The target is a bacterial HEPN domain-containing protein.

Target sequence: MNRHERLKISQDYVNEAKELISFGVETHYIMNALYYSMFNAVLAVLDIDDFSGYTHDKIFEVFDEKLVKKKKFPEELFDSLKFARTFRHKCDDDSSCELVPEPTLDEVQSLYPKVIDFLSVSVQLSQ

Starting minibinder sequence: MTVEELEEKIEEVRERIKDSIRRIREAGKNAEEELEVLSELLKQLRKLRDEYYRKKMGEDGEAN

Every effect described here reflects how a predicted interface was rated, so structures and outcomes alike are computed rather than measured.

## Variant 1: L38A

The modelled interaction got much weaker with L38A. In the starting design, this leucine on the binder's second helix rested against the target's F23. The variant could not be placed reliably on the target, so its contacts are unknown, but alanine is probably too short to cover that aromatic ring.

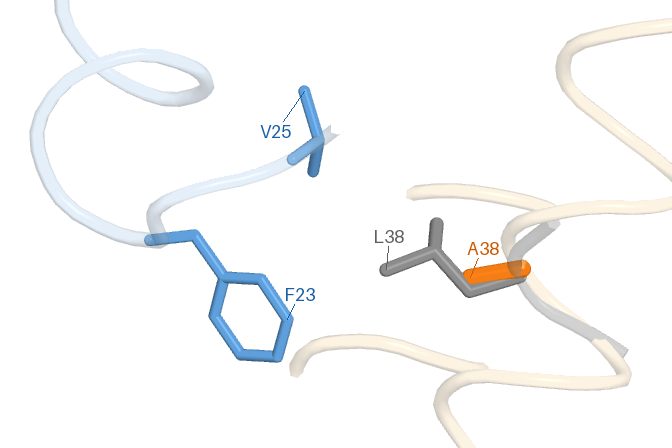
L38A overlaid on the earlier design's pose near target F23 and V25, with the old side chain in gray, the new one in orange and target residues in blue. Only one of the repeated predictions is pictured each time, with dashes for its possible hydrogen bonds; the text follows the consensus of the predictions, so the two can differ.

## Variant 2: M57Y

M57Y outperformed the starting design in silico and became the current lead. The methionine, in the loop after the binder's second helix, had touched target F39, F51, Y54, T55 and H56. Tyrosine kept F39 and F51, reached target L43 and I59, and hydrogen-bonded to target R6.

A ring with a polar tip seems well suited to this hydrophobic patch bordered by arginine. The binder also shifted, however, and its Y53 and K56 lost contact with target F51, so the effect may not be purely local.

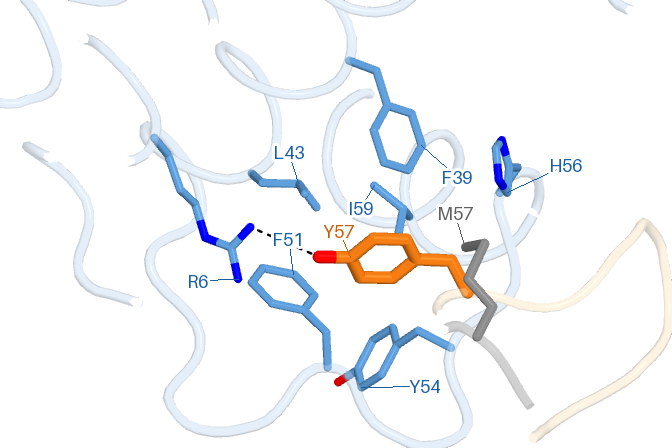
M57Y among target R6, F39, L43, F51, Y54, H56 and I59.

## Variant 3: R49K

R49K was predicted to be severely damaging. From the binder's second helix, arginine had formed a salt bridge with target E16, hydrogen-bonded to N32 and lain against Y13 and Y36. Lysine preserved the charge but yielded no dependable binding geometry, suggesting that the site needs arginine's reach and broad, hydrogen-bonding guanidinium group.

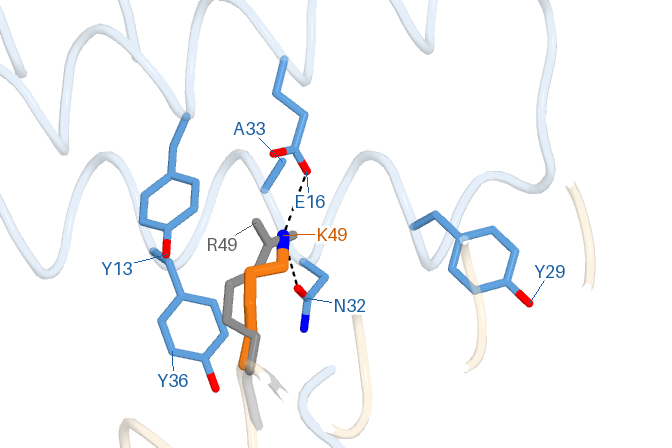
R49K with target Y13, E16, Y29, N32, A33 and Y36.

## Variant 4: R25E

R25E, on the binder's first helix, was expected to reduce affinity sharply. The arginine had paired with target E19, and without it the binder's placement became uncertain. Reversing the charge probably turned an attraction into a repulsion.

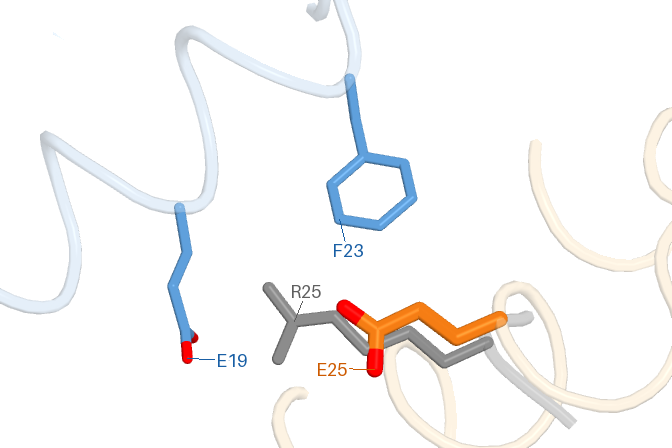
R25E beside target E19 and F23.

## Variant 5: K18F

With K18F, the modelled interaction got stronger, and the replacement joined M57Y in the current lead. The lysine on the binder's first helix had made no consistent contact, whereas phenylalanine lay against target E16 and E19. Glutamates have nonpolar carbons behind their charged tips, and covering these may explain the gain. Binder R25 also picked up a hydrogen bond to target S22.

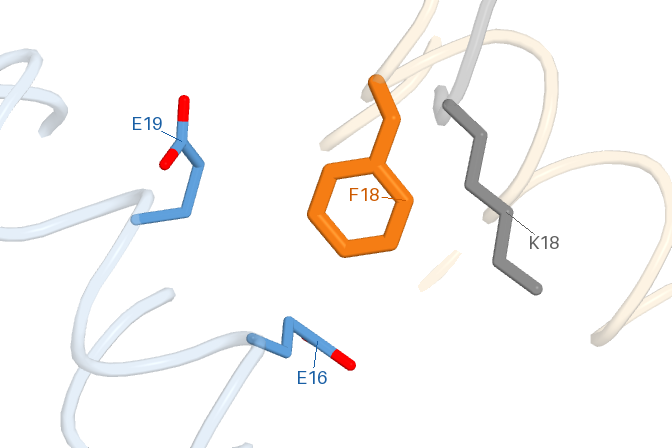
K18F next to target E16 and E19.

## Variant 6: L42F

L42F underperformed the current lead by a wide margin in silico. This leucine on the binder's second helix had nestled among target L20, V25 and Y29. The prediction gave no trustworthy arrangement for the variant, possibly because a rigid, bulkier ring could not fit the same space.

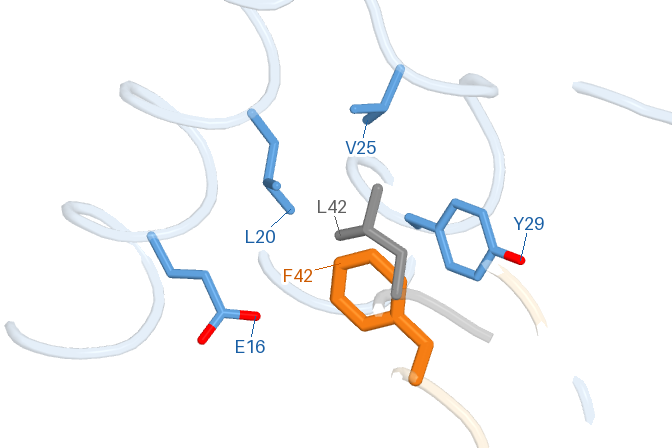
L42F with target E16, L20, V25 and Y29.

## Variant 7: L38Q

A large loss of affinity was expected from L38Q. As with alanine, replacing the leucine that touched target F23 left the complex poorly defined. Glutamine is closer to leucine in size but polar, so the two variants together suggest a need for both bulk and hydrophobicity.

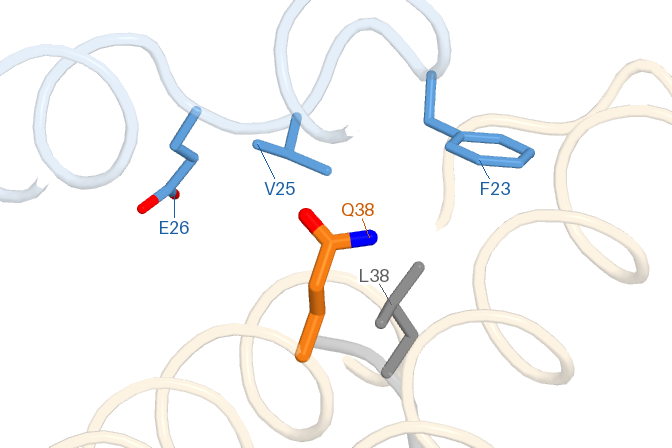
L38Q near target F23, V25 and E26.

## Variant 8: Y57H

Y57H made the modelled interaction far weaker. The binder's loop tyrosine had contacted target F39, L43 and F51 while hydrogen-bonding to R6. Histidine produced no reliable complex to inspect, but its smaller, more polar ring plausibly could neither fill the patch nor reach the arginine.

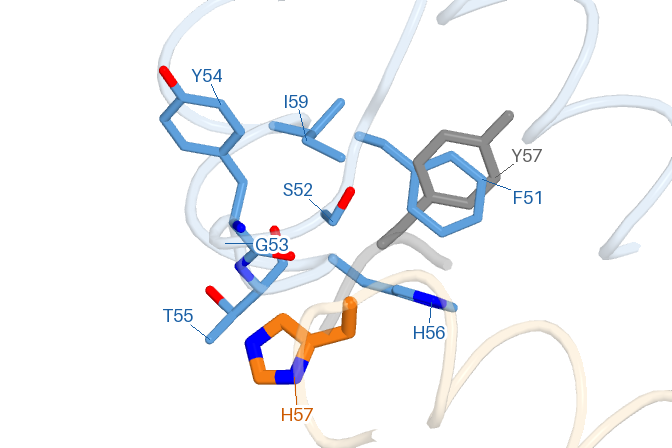
Y57H alongside target F51, S52, G53, Y54, T55, H56 and I59.

## Variant 9: Y53S

The prediction for Y53S was strongly unfavorable. Late in the binder's second helix, the tyrosine had sat against target Y13, Y36, F39 and N40, with a hydrogen bond to N40. Serine left the binding mode unresolved. It retains a hydroxyl, but presumably cannot span this aromatic cluster without a ring.

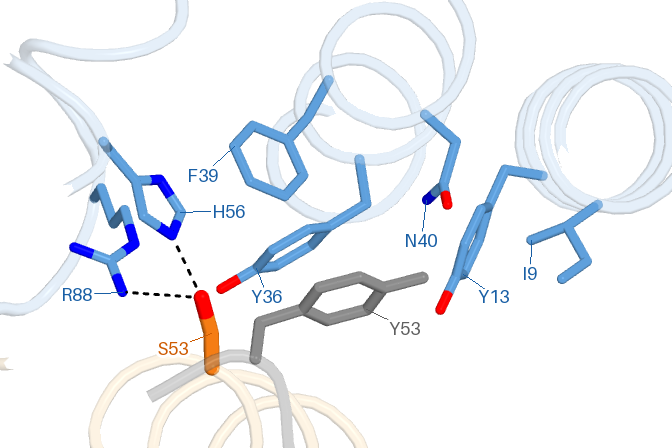
Y53S among target residues including Y13, Y36, F39 and N40.

## Variant 10: S39A

S39A was predicted to be advantageous and was carried forward with M57Y and K18F. Serine and alanine alike only grazed target Y29 from the binder's second helix, so direct contacts do not explain the result. Alanine's preference for helices may have helped. Farther away, binder D60 gained a salt bridge with target R85 and a hydrogen bond to the backbone of target D57, while the binder's tail lost some packing.

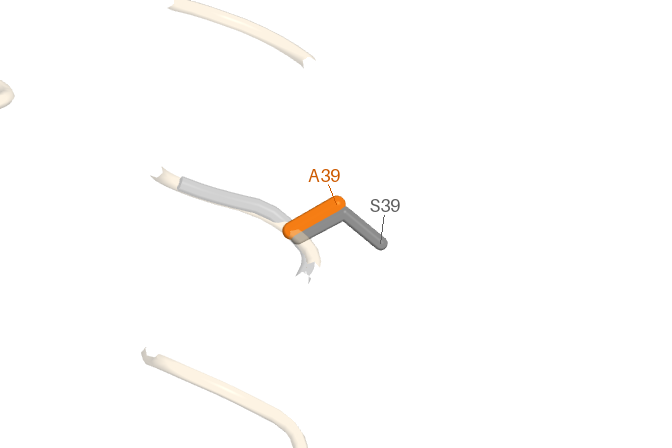
S39A, with no target residue close enough to be drawn.

## Variant 11: E59D

E59D was expected to reduce affinity greatly. The glutamate in the binder's terminal loop had formed a salt bridge with target R88, while aspartate only brushed target T55, R88 and K90. With the charge unchanged, the likely problem was a side chain one carbon too short.

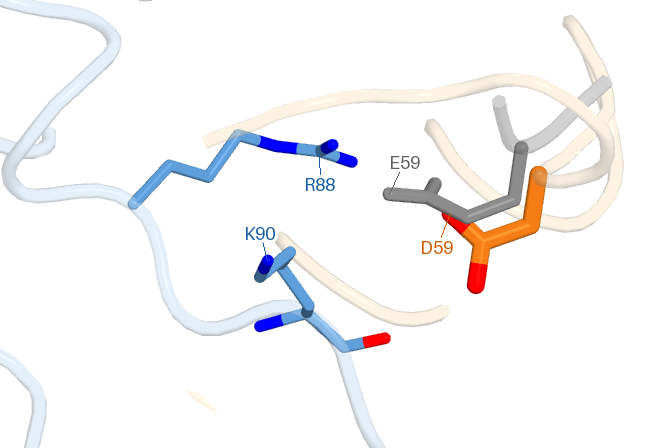
E59D near target R88 and K90.

## Variant 12: I24V

In silico, I24V fell far short of the current lead. Both side chains touched target F23 from the binder's first helix, though the smaller valine may have covered it less well. Among other changes, binder R25 lost its hydrogen bond to target S22, and binder R14 lost contact with target Y13. These differences do not clearly account for so large a drop.

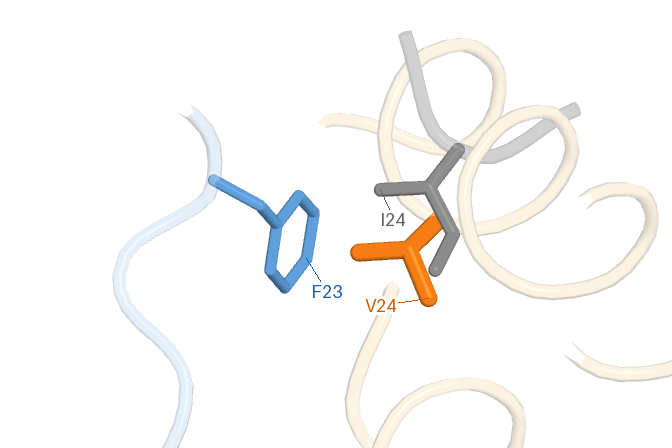
I24V against target F23.

## Variant 13: E51R

The modelled interaction weakened greatly with E51R. The glutamate on the binder's second helix had had no regular partner, and arginine added a salt bridge to target D92. However, binder R46 lost its salt bridge to target D94, and binder R49 its hydrogen bond to target N32. The new pairing may have come at the expense of more valuable ones.

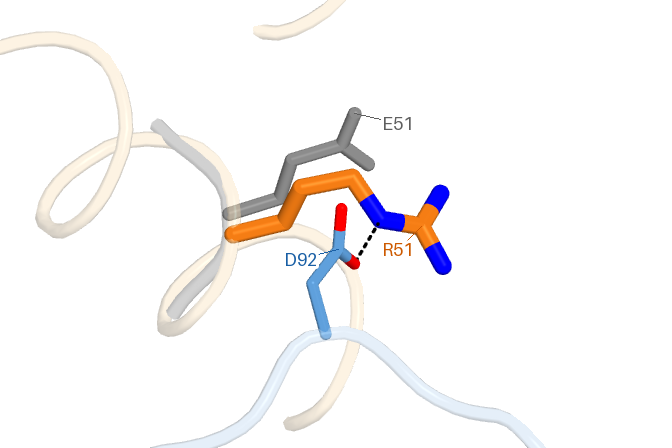
E51R beside target D92.

## Variant 14: R49L

R49L was predicted to be highly damaging. Leucine still touched target Y13 and Y36, and now Y29, but lost arginine's salt bridge to E16 and hydrogen bond to N32. Binder F18 also came away from target E16 and E19. Taken with R49K, this suggests that neither packing nor charge is enough alone.

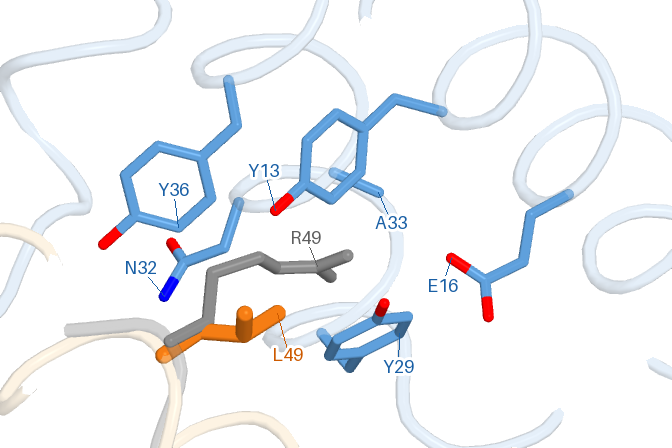
R49L with target Y13, E16, Y29, N32, A33 and Y36.

## Variant 15: L42V

L42V heavily underperformed in silico. Valine retained leucine's partners, target L20, V25 and Y29, and the binder gained contacts elsewhere, although its R25 lost the hydrogen bond to target S22. The contacts alone leave the decline unexplained. Since the larger phenylalanine also fared poorly, the site probably favors leucine's particular length and branching.

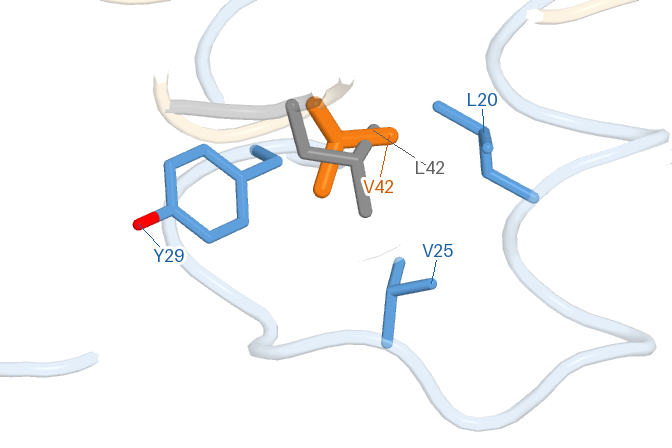
L42V among target L20, V25 and Y29.

## Variant 16: R54W

R54W was predicted to be tolerated, with essentially no change, and was not carried forward. At the end of the binder's second helix, it exchanged a salt bridge with target D92 for packing against target K90. Target R85 also switched partners from binder D60 to binder E59. These trades may have roughly cancelled out.

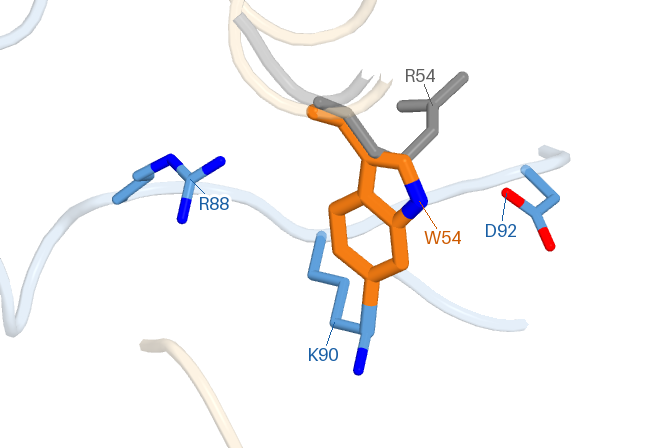
R54W near target R88, K90 and D92.

## The final design

The best design combined K18F+S39A+M57Y and far outperformed the starting minibinder in silico, with a confidently predicted interface.

Final sequence: MTVEELEEKIEEVRERIFDSIRRIREAGKNAEEELEVLAELLKQLRKLRDEYYRKKYGEDGEAN

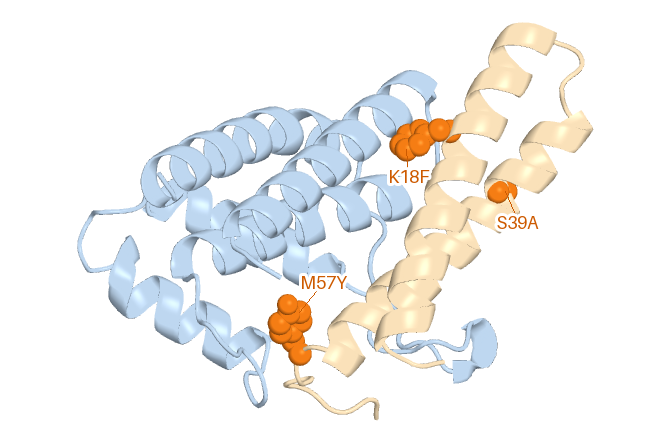
The whole final complex, with the target in pale blue, the binder in pale orange and the side chains of K18F+S39A+M57Y as orange spheres.

## What this target wants

The predictions favor closely fitted aliphatic side chains around target F23 and the neighboring L20, V25 and Y29. That means isoleucine at binder position 24 and leucines at 38 and 42. They also favor large aromatics: binder F18 over target E16 and E19, binder Y53 against target Y13, Y36 and F39, and binder Y57 on the patch around target L43 and F51, within hydrogen-bonding reach of R6.

Among charged residues, the preferred pairs are binder R49 with target E16, binder R25 with target E19, and binder E59 with target R88. Alanine is favored over serine at binder position 39, while position 54 accepts arginine or tryptophan.

The predictions argue against shrinking the hydrophobic and aromatic anchors, enlarging binder position 42, making 38 polar or reversing the charge at 25. They also discourage arginine at 51 and even same-charge replacements at 49 and 59, where length and shape appear to matter along with charge.